Engineer: The target is competence protein ComFB from Gemmatimonadota: MIVNVMEHHVVEAYERLKAIVADFEDSPEHREDVVVYALNRLPPKYVVTHEGKAVTEAALDAPQHRTAIEVQVIEALRQVARVPRSKRRHSQGGG

The starting minibinder is: SVAARMALVRKVIKRIRSFLERNLAQIKDDGDLKDEVAQIKGVIKITDADLEAMSDAELEDALGAFVKVFKHVNRRMNEKAAAQ

Folding the sequences together gives this model.
Amino acid sequence: MIVNVMEHHVVEAYERLKAIVADFEDSPEHREDVVVYALNRLPPKYVVTHEGKAVTEAALDAPQHRTAIEVQVIEALRQVARVPRSKRRHSQGGG
Amino acid sequence: SVAARMALVRKVIKRIRSFLERNLAQIKDDGDLKDEVAQIKGVIKITDADLEAMSDAELEDALGAFVKVFKHVNRRMNEKAAAQ
């Protein structure tokens, strides 16, 4: 099974950092928006095997990668906080 | 709380500063990266004592400045590495 190792790192960073933005609304939908925003701005790390995952995780422990993930999550949190789904509904149309 | 949020801001700033300090040592004599070197020097002069003394608003501004410099430097260094 192909897995992008960055996904769980972004989710973990979200849980640690979501409080950093005062106006951010922590909801399942906003979590998805933040995670997708950050993942699309980070190099993916696809793996298939246990060994490949272990090697990739060791490389991601380097301060550069950890900091890059945190920075992208912070920017994603700020972006989502500016335009939360609860305050801007437009894709549904009339009603 | 606000206090918990500001402690988190300081922690993140310190992590970025450590990264930038390490990169400065590696690139300070690289003529292609003079703008990056100048930007790093501009932010890393902020000390732990400065961060403790800053108001909440100053810490927010500092976080923004560190994030901006990190993204620029990280992107440029990755571009140079890929060109090698």

Analyst: The structures and binding outcomes here are all predictions, with no measurements behind them.

Engineer: After F70I, how well does the binder bind?

Analyst: Probably less well than the start, so F70 stays. From binder helix 4, its ring lies against target T67, A68 and V71. Isoleucine reaches only V71, suggesting that this patch needs a broader side chain.

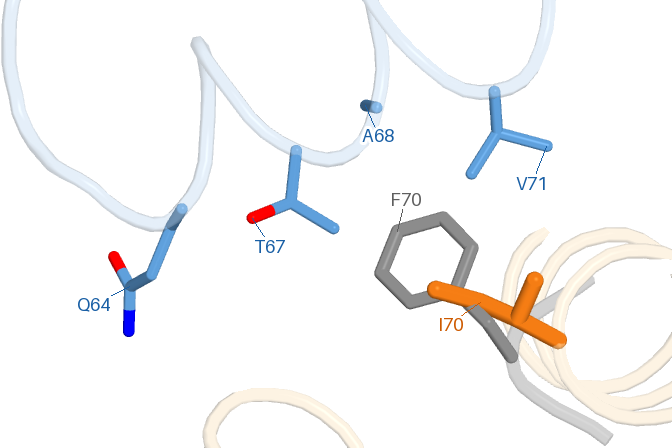
F70I beside target T67, A68 and V71, with the old side chain gray, the new one orange and target residues blue. Dashes in these pictures mark polar contacts in a single prediction; the text follows the consensus of the predictions, so the two can differ.

Engineer: Would you keep a mutant with R5E and L8R?

Analyst: Drop it; predicted binding suffers badly. In binder helix 1, R5 rests on target A19, I20 and A22, while glutamate retains only A19. L8 meets target L17 and I20, while arginine meets R16 and L17. Uncovering hydrophobic I20 may be the cost, but neither mutation is isolated.

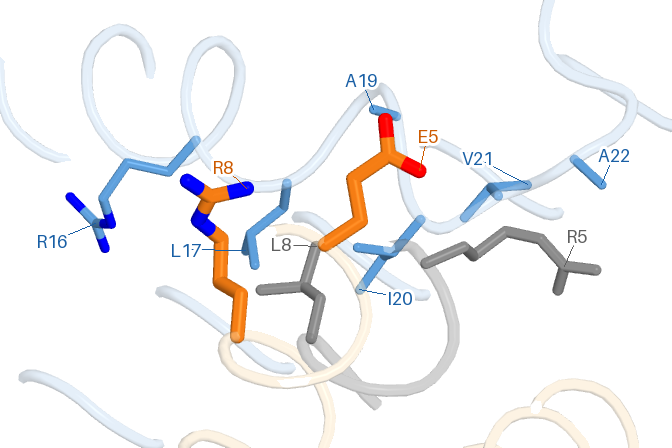
R5E and L8R near target R16, L17, A19, I20 and A22.

Engineer: Is L8M with N74L likely to harm binding?

Analyst: Yes, harm is predicted, so both are dropped. Methionine still touches target L17 and I20, and binder position 74 only grazes target A68 either way. Binder L63 loses target I20, but the contacts explain little else.

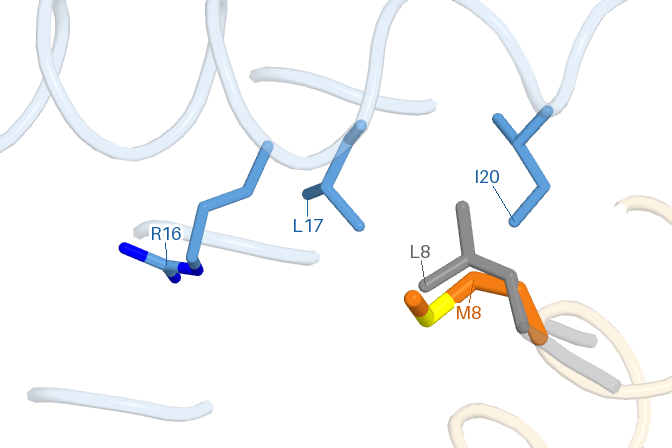
L8M beside target R16, L17 and I20.

Engineer: What do V12Y and E60Q together do to the interaction?

Analyst: They are predicted to tighten it, making this the best design so far. In helix 1, valine touches only target I20, whereas the larger tyrosine adds L17, E70 and I74. In helix 4, E60 has no lasting partner, whereas glutamine hydrogen-bonds to the backbone of target I20 and A22, lies against V21 and A22, and makes a backbone hydrogen bond with R78. Either mutation could be responsible.

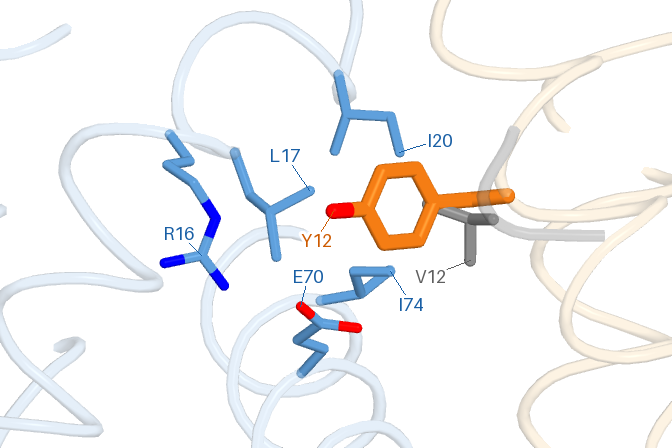
V12Y among target L17, I20, E70 and I74.

Engineer: If we add V67M, should we expect improvement?

Analyst: No, expect a decline, so V67 stays. This helix 4 valine sits on target V71 and I74. Methionine also reaches E75, but binder I16 loses target V71 and binder Q60 loses target A22. The extra length may nudge the helices out of place.

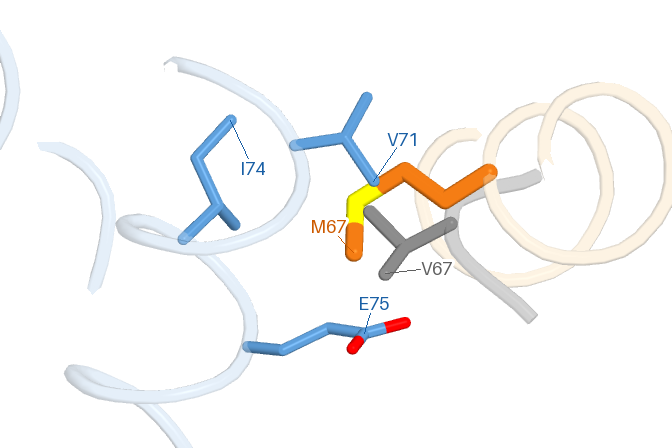
V67M beside target V71, I74 and E75.

Engineer: After R5W and V9M, does the binder bind more or less avidly?

Analyst: Far less avidly, by prediction, so neither is kept. Binder R5 and V9 both touch target I20, with R5 also covering A19 and A22. The mutant cannot be placed reliably on the target, so crowding by bulkier side chains is only a guess.

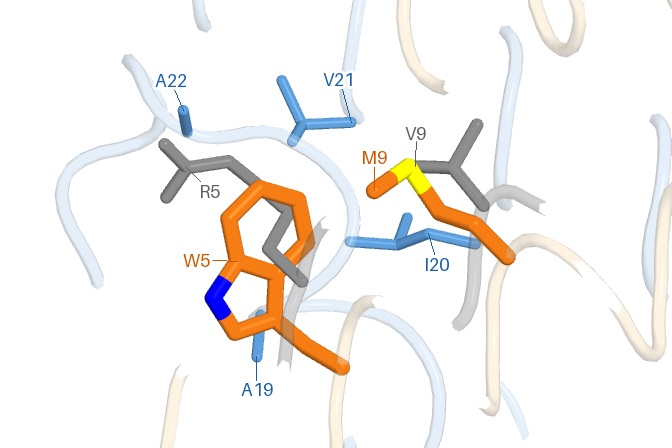
R5W and V9M with target A19, I20, V21 and A22.

Engineer: How well does it bind with V9A and R15Q?

Analyst: Probably about as well as the best design so far, which stands. Alanine nearly loses valine's contact with target I20. Further along helix 1, glutamine replaces a salt bridge to target E70 with hydrogen bonds to T67 and E70, plausibly an even trade.

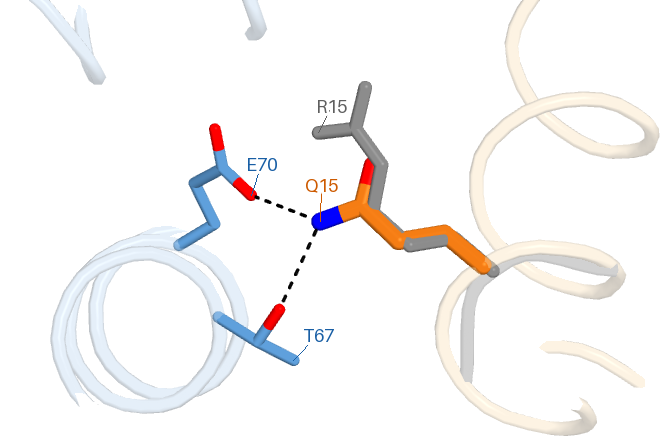
R15Q beside target T67 and E70.

Engineer: Would you keep or drop V67E with K71L?

Analyst: Drop it; computed binding falls sharply. Glutamate gains a salt bridge to target R78 and a hydrogen bond to the E75 backbone, but sits near E75's negative charge. Leucine, meanwhile, removes binder K71's salt bridge to that same residue. Together they probably leave helix 4 poorly matched to this acidic spot.

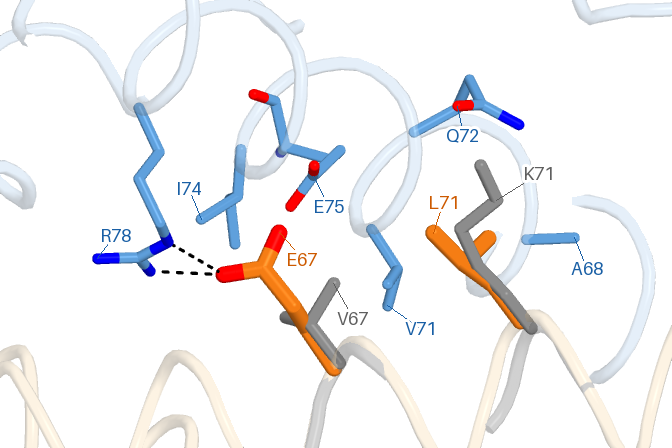
V67E and K71L near target V71, Q72, E75 and R78.

Engineer: Is Y12E likely to be harmful?

Analyst: No, it is predicted to be neutral, and Y12 stays. Glutamate keeps tyrosine's contacts with target L17 and I20 but loses I74. A new salt bridge to target R16 may offset repulsion from nearby E70.

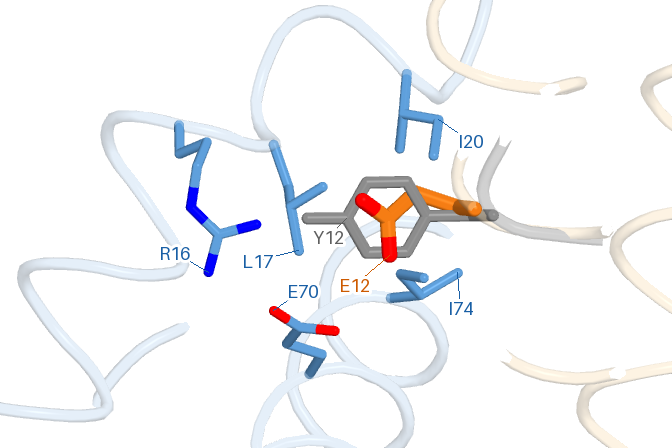
Y12E among target R16, L17, I20 and E70.

Engineer: What does F19T do to the interaction?

Analyst: It tightens the modelled interaction and joins the best design so far. In helix 1, phenylalanine only leans on target Q64. Threonine touches both Q64 and T67 and hydrogen-bonds to T67, while binder N23 gains a hydrogen bond to target Q64. A small hydroxyl-bearing side chain seems to suit this polar patch.

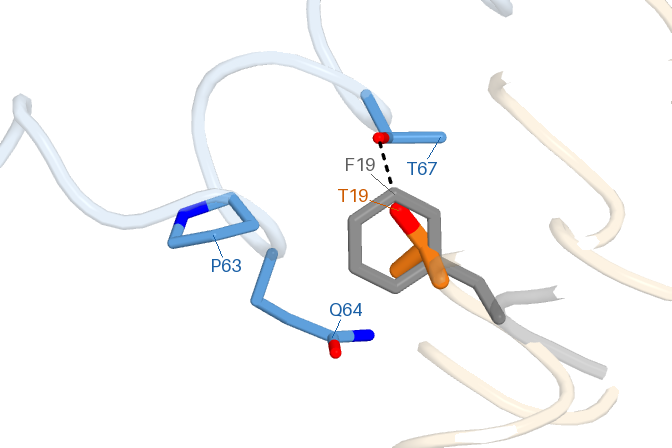
F19T beside target P63, Q64 and T67.

Engineer: Should we expect improvement from L8V with Y12F?

Analyst: No, a decline is expected, so both are set aside. Binder position 8 gives up target A19 and keeps I20; position 12 gives up target I20 and keeps L17 and E70. Thinner packing may explain it, though the blame cannot be divided.

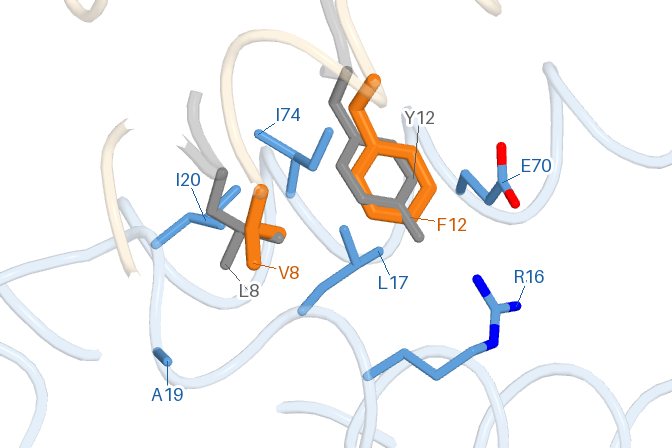
L8V and Y12F near target L17, A19, I20 and E70.

Engineer: With F70L and N74H, is binding more or less avid?

Analyst: Much less avid in the prediction, so neither carries forward. Binder F70 spans target Q64, T67, A68 and V71, while leucine retains only V71, as isoleucine does. Histidine loses N74's hydrogen bond to target Q64, and binder T19 and N23 lose Q64 too. That end of the interface appears to loosen.

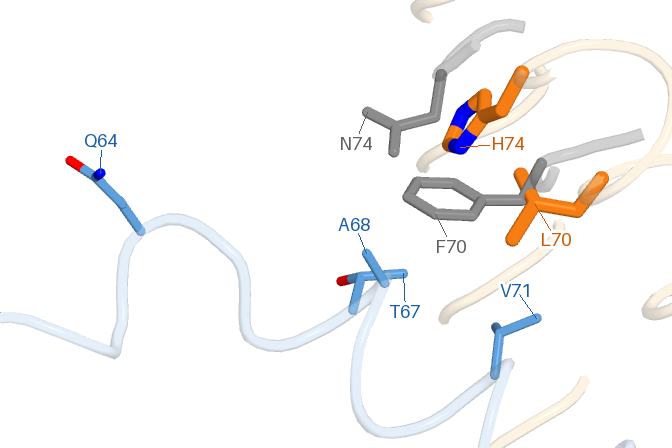
F70L and N74H beside target Q64, T67, A68 and V71.

Engineer: After V67A, how well does it bind?

Analyst: Probably about as well as before, so V67 remains. Alanine preserves valine's contact with target V71. Given the methionine result, this site seems to accept shrinking more readily than lengthening.

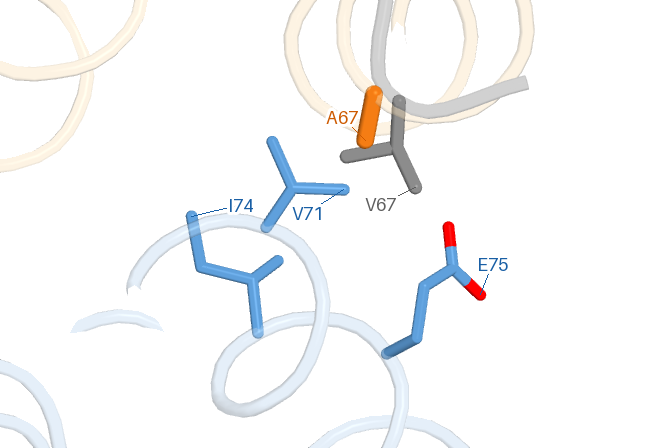
V67A beside target V71, I74 and E75.

Engineer: Would you keep the Q60D mutant?

Analyst: Either way; predicted binding doesn't shift, and Q60 stays. Glutamine hydrogen-bonds to target R78 and the I20 backbone, while aspartate has only a backbone hydrogen bond with R78. The I20 bond therefore looks dispensable, and a negative charge tolerable.

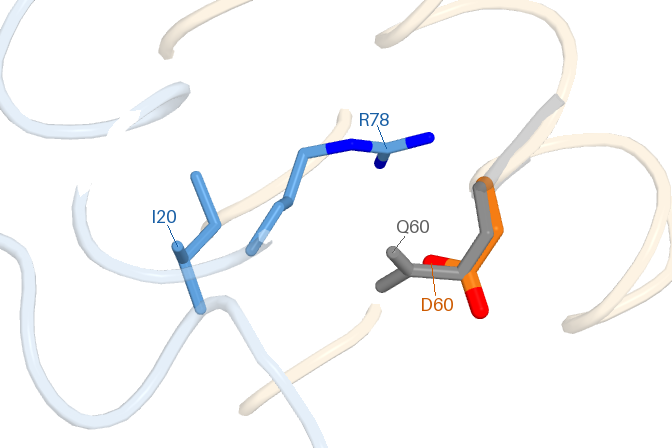
Q60D with target I20 and R78.

Engineer: Is Y12L likely to hurt binding?

Analyst: No, it is expected to be neutral, leaving Y12 in place. Of tyrosine's target partners L17, I20 and E70, leucine retains only L17. Binder R15 now lies against target E70, perhaps compensating.

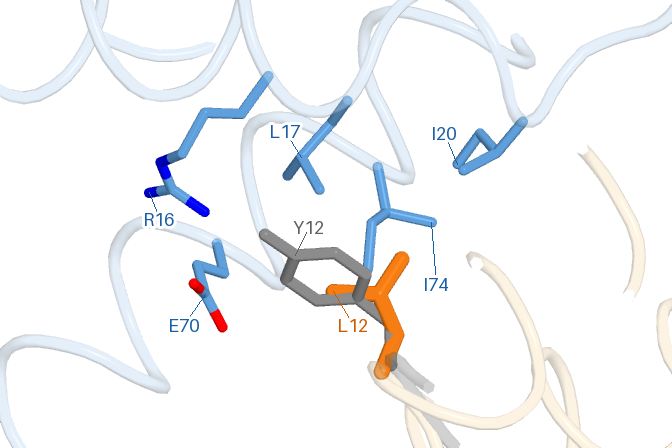
Y12L among target L17, I20 and E70.

Engineer: What does Y12I do to the interaction?

Analyst: Nothing notable; the modelled interaction holds, and Y12 is retained. Isoleucine likewise keeps only target L17, with binder R15 again settling against target E70. The aromatic ring seems optional.

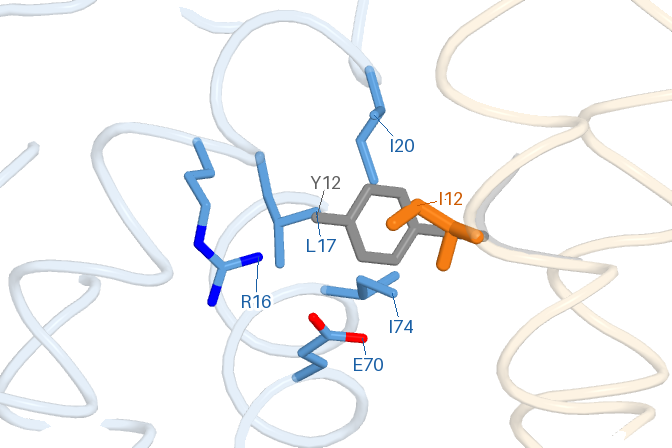
Y12I among target L17, I20 and E70.

Engineer: Which design is best overall?

Analyst: The one carrying V12Y, F19T and E60Q, predicted to bind far better than the start: SVAARMALVRKYIKRIRSTLERNLAQIKDDGDLKDEVAQIKGVIKITDADLEAMSDAELQDALGAFVKVFKHVNRRMNEKAAAQ

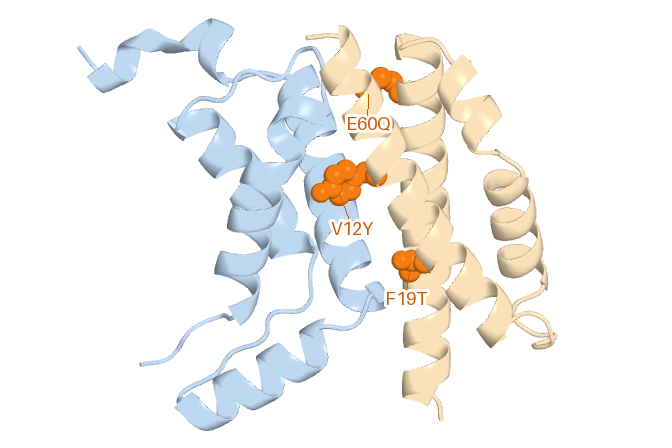
The final complex, with the target pale blue, the binder pale orange and the V12Y, F19T and E60Q side chains as orange spheres.

Engineer: What does this target want from a binder?

Analyst: On binder helix 4, the predictions favor a broad aromatic ring at 70 over target T67, A68 and V71, and a small nonpolar residue at 67. On helix 1, they favor threonine at 19, hydrogen-bonding to target T67 while binder N23 and N74 engage target Q64.

Paired mutations suggest, less firmly, keeping binder R5 and L8 against target I20, and a positive charge at binder 71 opposite target E75. Binder position 12 accepts tyrosine, leucine, isoleucine or glutamate, all reaching target L17, and binder 60 accepts glutamine or aspartate near target R78.

The predictions argue against swapping the ring at binder 70 for a branched aliphatic side chain, lengthening 67, enlarging 5 and 9 together, or placing an acid beside target E75 while removing its lysine partner.